The target is a GYD domain-containing protein from Rhodospirillaceae, possibly a single domain of it. Its site is a helix, the loops at either end and a strand that follows, with the start of another helix at the edge. The binder is an antibody Fv. Every structure and outcome here comes from computation, not measurement.

The target sequence is: MSKYVFIAKYSIDAIKGMISSPQDRKDAIGKLLSAAGMSMTDCFFSPSSARVVLIAEGPAKARDALVMMIMASGSFDLDSEVIDIVDSDEFIDCMKQAGQLVSAYKAAGQ

The starting design is: VH: QVQLVQSGAEVKKPGASVKVSCKASGYDFTEGQIHWVRQAPGQGLEWMGWINPLLDFSNYAQKFQGRVTMTRDTSISTAYMELSRLRSDDTAVYYCAREAIDFTILGYEYDAYWGQGTLVTVSS VL: DIQMTQSPSSLSASVGDRVTITCRASQSINNLLNWYQQKPGKAPKLLIYAASKLQSGVPSRFSGSGSGTDFTLTISSLQPEDFATYYCQQDSTAHYTFGQGTKVEIK

Here is the predicted structure of the unmutated complex.
């Protein structure tokens, strides 16, 4: 299962709504992710930039659907970002495989 | 009105497979996931997995991975759960359930609609 | 998967009693916990979602509280129709899990 960082900026209307009725938004975001087939690992808010930062995991189809829903929701600006991530052990495996591919390519281009 | 109607009771031998259907009505079948939950006689509820009917994508509880397949036919608004290599401890009532979620700026509204259940009996 | 542990597994109570059922998650699930009621031979019925939000049509004697790992369902004055089995269920991850259930019986 793949891991992602979602960075979404709240719309002005969403900020106004949150100020008018302060509530813990983490519950609704968590439910949104689980309903999309994702599992939320962490959730952080940036008041200075009006952003939420989510760490989540799930399949790429669920990730893509969630991104499109975020863009269409009216609660977020269209400049939301999704970054694919791996842990350090997975990154080591990626580097080893990349080294094998580099070696094979050099041998063919000799 | 939202309604989930399941196929009738089944009796199976160990090693066979069973396929339970769940016909949805009263809403757009592609809106929301269909969950499958079972309950052995005298036991608690056990979540088996879900299918997203729009994307045709499923996620299974680890216990059932490799034995369960969840599918759907959107033309007849019907979800299916197939469990293979049946054992006697698979005897249970199998439920389908639909999540209904409305997200708002302030949070969300939630409801769950359940089928009537399908008894599957596995005996030699 | 997140383990959900209910306590007690069963209890006996009289009409009019205050009944409290607890549910503990093996890790934080924030407020993403539902409570279901199930009567024999029937499908489960959703009572409470998001830990404390009462579902439409559910009597106000039912209430839920808690966050993080510890949650409580309270029936303020038990009625004859409330004798049933109650389940907590987390929906904080893509893999839902149920508690083992709490049977509420007539004393």
């Amino acid at each position: 299962m793949s891991k992602y960082v979602f960075i979404a900026k709240y719309s002005i209307d969403a900020i106004k709504g949150m100020i008018s009725s302060p509530q813990d938004r983490k519950d609704a975001i968590g439910k949104l992710l689980s309903a999309a087939g994702m599992s939320m690992t962490d959730c952080f808010f940036s008041p200075s930039s009006a952003r939420v930062v989510l760490i989540a995991e799930g399949p790429a189809k669920a990730r893509d659907a969630l991104v499109m829903m975020i863009m269409a929701s009216g609660s977020f600006d269209l400049d939301s970002e999704v970054i694919d991530i791996v842990d350090s052990d997975e990154f080591i495996d990626c580097m080893k495989q990349a080294g094998q591919l580099v070696s094979a390519y050099k041998a063919a281009g000799q | 009105q939202v309604q989930l109607v399941q196929s009738g009771a089944e009796v199976k031998k160990p090693g066979a497979s069973v396929k339970v259907s769940c016909k949805a009505s009263g809403y757009d079948f592609t809106e929301g996931q269909i969950h499958w939950v079972r309950q052995a006689p005298g036991q608690g509820l056990e979540w088996m997995g879900w299918i997203n009917p729009l994307l045709d994508f499923s996620n299974y509880a680890q216990k059932f991975q490799g034995r369960v397949t969840m599918t759907r036919d959107t033309s007849i608004s019907t979800a299916y759960m197939e469990l293979s290599r049946l054992r006697s401890d698979d005897t249970a009532v199998y439920y389908c359930a639909r999540e209904a979620i409305d997200f708002t700026i302030l949070g969300y509204e939630y409801d769950a609609y359940w089928g009537q259940g399908t008894l599957v009996t596995v005996s030699s | 998967d997140i383990q959900m542990t209910q306590s007690p597994s069963s209890l006996s109570a009289s009409v009019g009693d205050r009944v409290t059922i607890t549910c503990r998650a093996s890790q934080s699930i924030n407020n993403l916990l539902n409570w279901y009621q199930q009567k024999p031979g029937k499908a489960p019925k959703l009572l409470i979602y998001a830990a404390s939000k009462l579902q439409s049509g559910v009597p106000s004697r039912f209430s839920g509280s808690g966050s993080g790992t510890d949650f409580t369902l309270t029936i303020s004055s038990l009625q004859p129709e409330d004798f049933a089995t109650y389940y907590c269920q987390q929906d904080s991850t893509a893999h839902y899990t149920f508690g083992q259930g709490t049977k509420v019986e007539i004393k």

HC and LC mark the binder's heavy and light chains, each numbered sequentially; residues without a prefix belong to the target. Each candidate is compared with the parent, the best design so far.

What does HC Phe103Ser + HC Tyr110Val do to the interaction? Both CDR-H3 rings lie against Lys31 on the helix, and HC Phe103 also meets Leu32. The predicted interaction loosens drastically, so the parent stays. No reliable pose emerges. Smaller side chains probably uncover the lysine's hydrocarbon stem, though either mutation could be responsible.

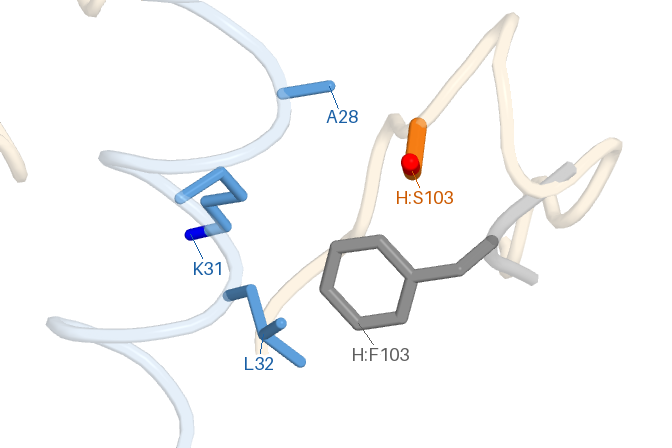
HC Phe103Ser laid onto the parent's pose near Ala28, Lys31 and Leu32, with the old side chain gray, the new one orange and target residues blue. Each close-up shows one of several predicted models, with close polar atoms joined by dashes; some don't hold up in repeat predictions, and the text doesn't count them.

Should we worry about HC Phe57Trp + HC Leu106Gly? HC Phe57, in CDR-H2, rests on Pro59, and HC Leu106, in CDR-H3, on Ser21. No, binding is predicted to improve, and this becomes the parent. The tryptophan reaches Ala62, while the glycine only brushes Gln23, Asp24 and Arg25. A broader ring may fill the site's edge better, or glycine may let CDR-H3 settle.

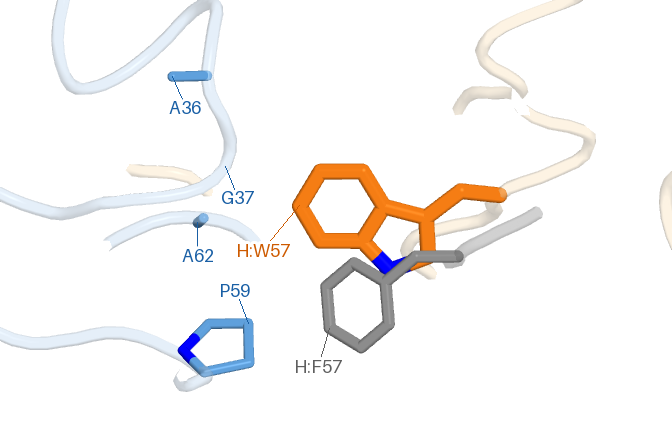
HC Phe57Trp with Ala36, Gly37, Pro59 and Ala62.

How does HC Ile105Asp + LC Asn30Phe affect recognition? HC Ile105 has a backbone hydrogen bond with Arg25; LC Asn30, in CDR-L1, touches and hydrogen-bonds to Lys26. Predicted recognition improves, and both mutations are kept. The aspartate forms a salt bridge with Arg25 and a backbone hydrogen bond with Gln23. The phenylalanine spans Lys26, Met40 and Thr41, although LC Ala94 slips off Met38. Charge pairing and wider nonpolar contact could each help.

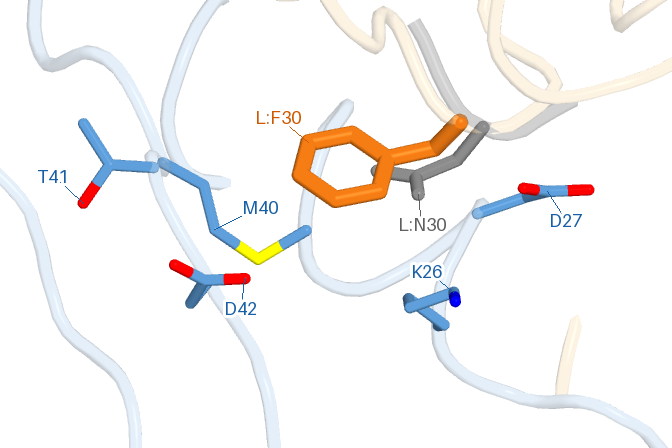
LC Asn30Phe with Lys26, Asp27, Met40, Thr41 and Asp42.

What happens with HC Ile101Phe + LC Thr93Pro? HC Ile101 sits against Lys31, and LC Thr93, in CDR-L3, against Ser39 on the strand. Predicted binding gets much weaker, and the pair is dropped. Without a trustworthy pose, we can only suspect that the ring crowds Lys31 or that proline distorts CDR-L3.

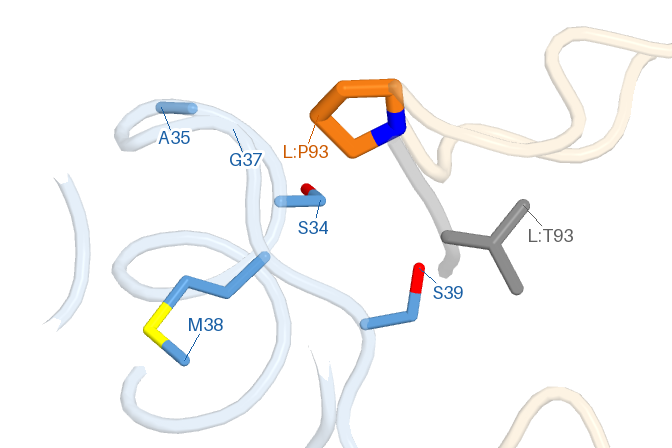
LC Thr93Pro laid onto the parent's pose near Ser34, Ala35, Gly37, Met38 and Ser39.

If we introduce HC Gln33Leu + LC Leu32Asp, does binding go down? HC Gln33, in CDR-H1, hydrogen-bonds to the backbone of Ala35, and LC Leu32 covers Asp27, Gly30 and Lys31. Yes, it is predicted to drop sharply, so the parent stands. The pose is too uncertain to read. Leucine cannot make glutamine's side-chain hydrogen bond, and aspartate would replace a greasy contact with negative charge beside Asp27; either might be costly.

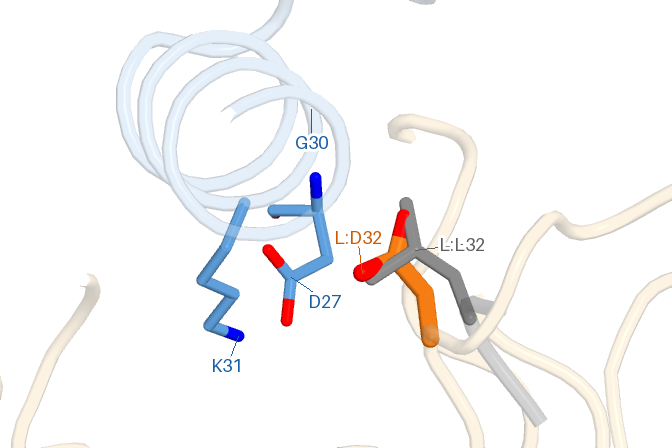
LC Leu32Asp with Asp27, Gly30 and Lys31.

Does HC Trp57Tyr + HC Tyr108Gln raise binding? HC Trp57 now leans on Lys61 and Ala62, and HC Tyr108 on Ala28 and Lys31. It does not; predicted binding falls steeply, and neither is kept. The new tyrosine just grazes Pro59, and the glutamine holds only Lys31. The Arg25 salt bridge and LC Phe30's contact with Thr41 also disappear, suggesting that lost aromatic surface unsettles the wider interface.

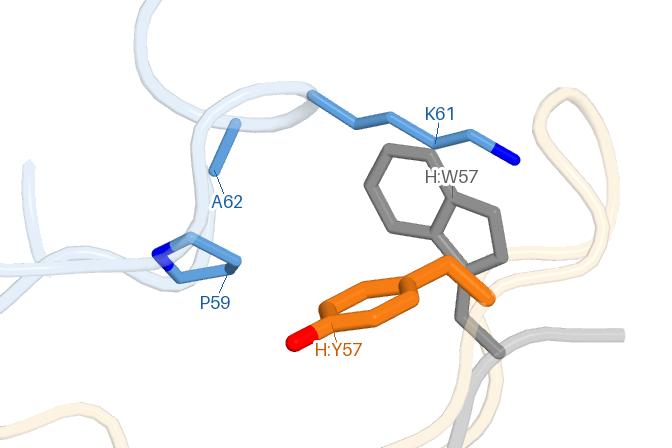
HC Trp57Tyr with Pro59, Lys61 and Ala62.

What does LC Phe30Pro + LC Ala94Val do to the interaction? LC Phe30 covers Lys26, Met40 and Thr41; LC Ala94 touches Gly37 and has a backbone hydrogen bond with Ser39. The modelled interaction loosens, leaving the parent in place. Valine adds contact with Met38, but proline retains only Met40, and LC Asn31 loses a hydrogen bond to Asp27. The losses in CDR-L1 probably outweigh the gain.

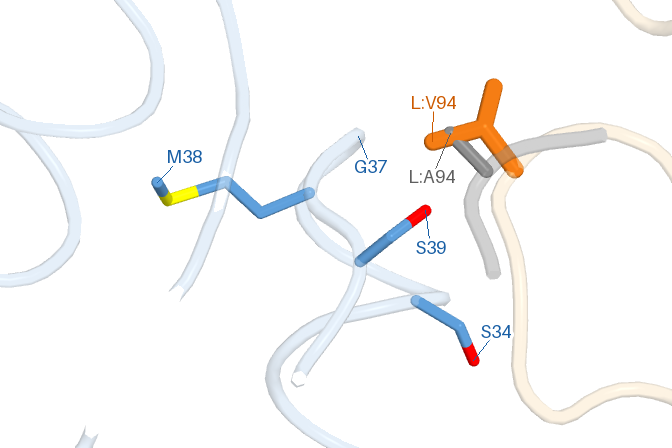
LC Ala94Val with Ser34, Gly37, Met38 and Ser39.

Should we worry about HC Ser58Thr + LC Asn31Gly? HC Ser58 has no lasting target contact, while LC Asn31 lies against Asp27 and hydrogen-bonds through both side chain and backbone. No, binding is expected to improve, and we have a new parent. The threonine makes no steady contact either, and glycine keeps only the backbone bond. LC Ala94 regains Met38, but HC Trp57 loses Ala62 and LC Phe30 loses Thr41. These contacts do not explain the improvement.

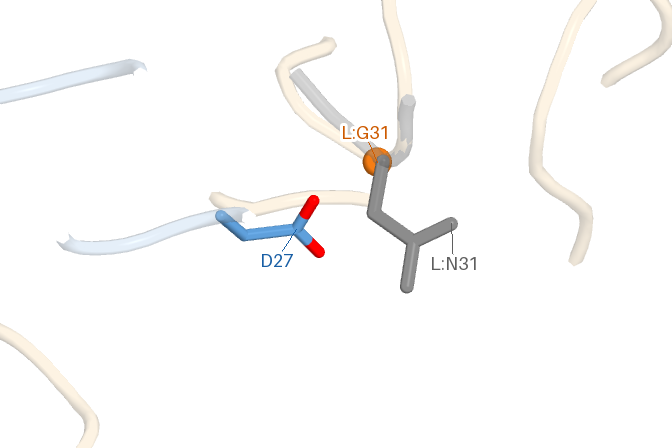
LC Asn31Gly with Asp27.

How does LC Gly31Arg + LC Asp91Glu affect recognition? LC Gly31 has its backbone bond with Asp27. LC Asp91 presses against Lys31, forms a salt bridge with it and shares a backbone hydrogen bond with Ser34. Recognition is predicted to suffer, so we keep the parent. Yet glutamate preserves those contacts, and arginine adds salt bridges with Asp24 and Asp27. Longer side chains may bring strain or desolvation costs that the contacts do not reveal.

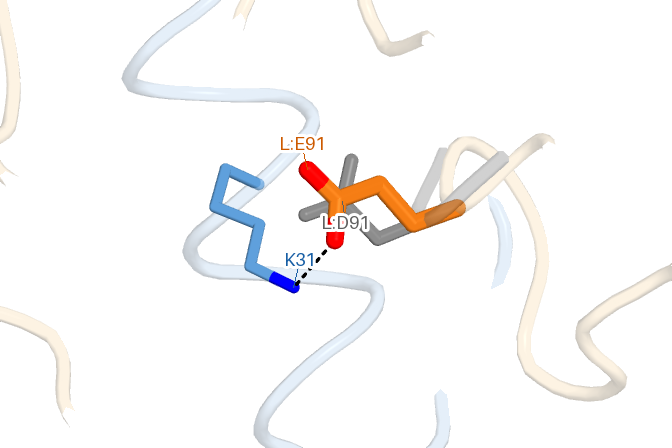
LC Asp91Glu with Lys31.

What happens with HC Gly107Thr + LC Gly31Asn? HC Gly107 skims Ala28, and LC Gly31 meets Asp27 through its backbone. Computed binding weakens, and the candidate is set aside. Threonine still only skims Ala28, while asparagine recovers its earlier contacts with Asp27. Perhaps one or both loops favor the backbone freedom of glycine.

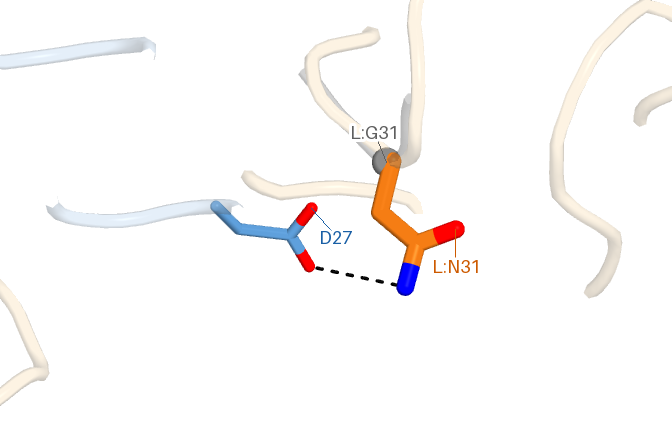
LC Gly31Asn with Asp27.

If we introduce LC Ser92Lys + LC Ala94Pro, does binding go down? LC Ser92 lightly touches Gly30, Ser34, Ser39 and Met40. LC Ala94 rests on Gly37 and Met38, with backbone hydrogen bonds to Met38 and Ser39. No, predicted binding holds about steady, and the parent remains. Lysine hydrogen-bonds to Ser39 and the Met40 backbone. Proline, which has no backbone NH, nestles against Gly37, Met38 and Ser39 but loses both bonds. Gains and losses may cancel.

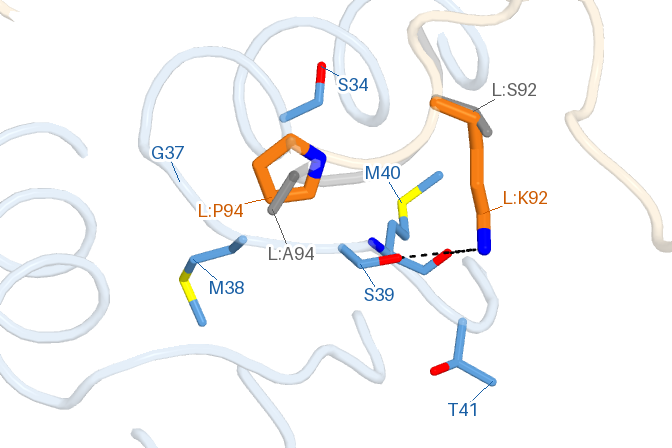
LC Ser92Lys + LC Ala94Pro with Ser34, Gly37, Met38, Ser39, Met40 and Thr41.

Does HC Asn52Met + LC Ser92Lys raise binding? HC Asn52, in CDR-H2, has no steady contact, and LC Ser92 only glancing ones. It does not; the prediction is essentially flat, so neither is adopted. Methionine reaches Ala36 and lysine bonds to the Met40 backbone, but LC Ala94 loses its packing and hydrogen bond with Met38. This looks like an even exchange.

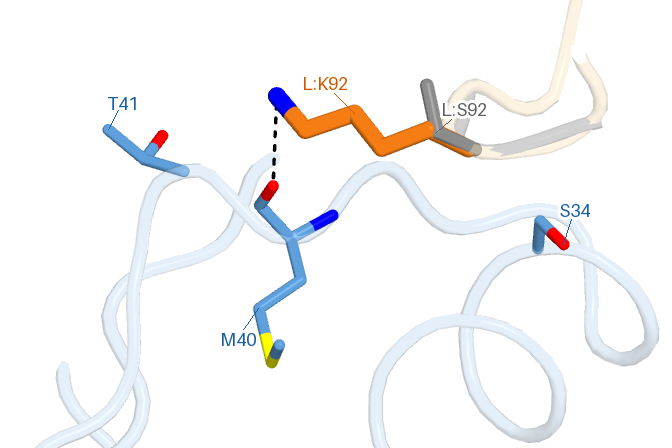
LC Ser92Lys with Ser34, Met40 and Thr41.

What does HC Asp102Ile + LC Ser92Lys do to the interaction? HC Asp102, in CDR-H3, makes no consistent contact, and LC Ser92 sits lightly by the helix and strand. Nothing notable is predicted, and the parent carries on. Isoleucine finds no steady partner. Lysine again bonds to the Met40 backbone while LC Ala94 loses its Met38 hydrogen bond, which suggests one bond traded for another.

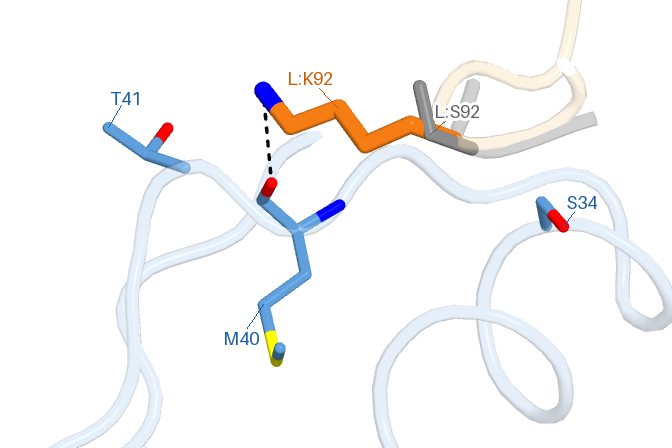
LC Ser92Lys with Ser34, Met40 and Thr41.

Should we worry about HC Tyr110Asn + LC Ala94Pro? HC Tyr110 flanks Lys31, and LC Ala94 touches Gly37 and Met38 while bonding to Met38 and Ser39. No, modelled binding is about unchanged, though the parent is retained. Asparagine hardly reaches Lys31, proline forfeits both bonds, and HC Trp50 leaves Gly37. A new backbone hydrogen bond between LC Thr93 and Ser34 may partly compensate. HC Tyr110 thus seems dispensable here, hinting that losing HC Phe103 mattered more in the first candidate.

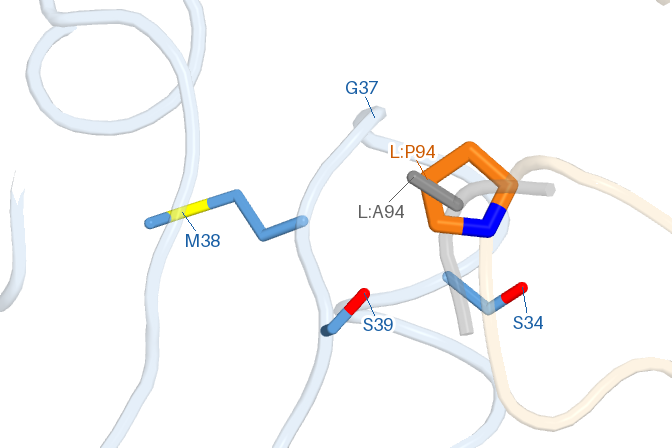
LC Ala94Pro with Ser34, Gly37, Met38 and Ser39.

How does HC Trp57Tyr + LC Gly31Asp affect recognition? HC Trp57 lies against Lys61, and LC Gly31 bonds to Asp27 through its backbone. Predicted recognition suffers badly, and the pair is discarded. Tyrosine only brushes Ala36, Pro59 and Ala62. Aspartate keeps the backbone bond but presses a like charge against Asp27, and LC Ala94 lets go of Met38. Repulsion and poorer packing are both plausible causes.

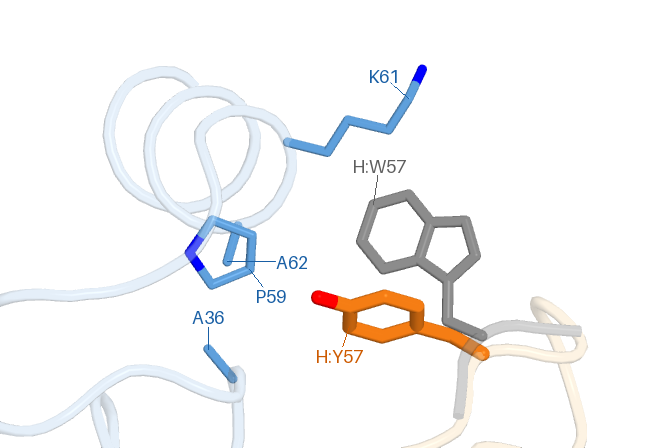
HC Trp57Tyr with Ala36, Pro59, Lys61 and Ala62.

The best design therefore carries HC Phe57Trp + HC Ser58Thr + HC Ile105Asp + HC Leu106Gly + LC Asn30Phe + LC Asn31Gly. It is predicted to bind far better than the starting design, with moderate confidence in the modelled interface.

Its sequence is: VH: QVQLVQSGAEVKKPGASVKVSCKASGYDFTEGQIHWVRQAPGQGLEWMGWINPLLDWTNYAQKFQGRVTMTRDTSISTAYMELSRLRSDDTAVYYCAREAIDFTDGGYEYDAYWGQGTLVTVSS VL: DIQMTQSPSSLSASVGDRVTITCRASQSIFGLLNWYQQKPGKAPKLLIYAASKLQSGVPSRFSGSGSGTDFTLTISSLQPEDFATYYCQQDSTAHYTFGQGTKVEIK

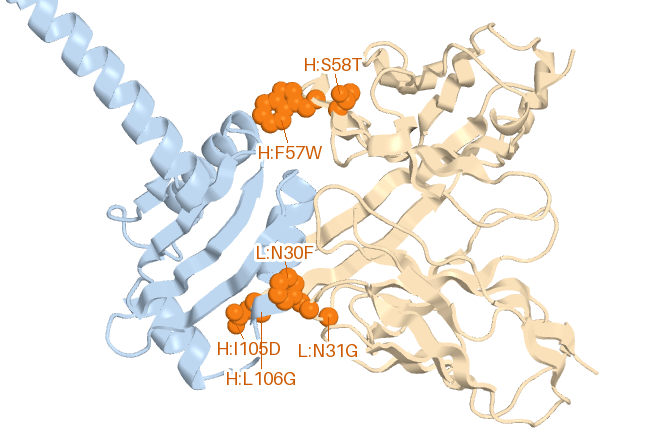
The final complex, with the target pale blue, the binder pale orange and side chains that differ from the start as orange spheres.

So what does this target want? Since mutations came in pairs, individual preferences remain inferences. The predictions favor enclosing Lys31, with HC Glu99, LC Asp91 and LC Tyr96 meeting its charged tip and HC Ile101, HC Phe103, HC Tyr108 and LC Leu32 packing around it. Further out, they favor an acid at HC 105 for Arg25, an aromatic ring at LC 30 for Lys26 and Met40, and tryptophan at HC 57 for Lys61. They also favor keeping glycine at LC 31 and HC 106, a hydrogen-bonding side chain at HC 33 for the Ala35 backbone, and CDR-L3 close along Gly37 to Ser39.

There appears to be latitude at HC 52, 102 and 110 and at LC 92 and 94. The predictions argue against negative charge beside Asp27, tyrosine at HC 57, proline at LC 30 or 93, and resizing HC 101, 103 or 108. Extra hydrogen bonds and salt bridges do not by themselves ensure better predicted binding.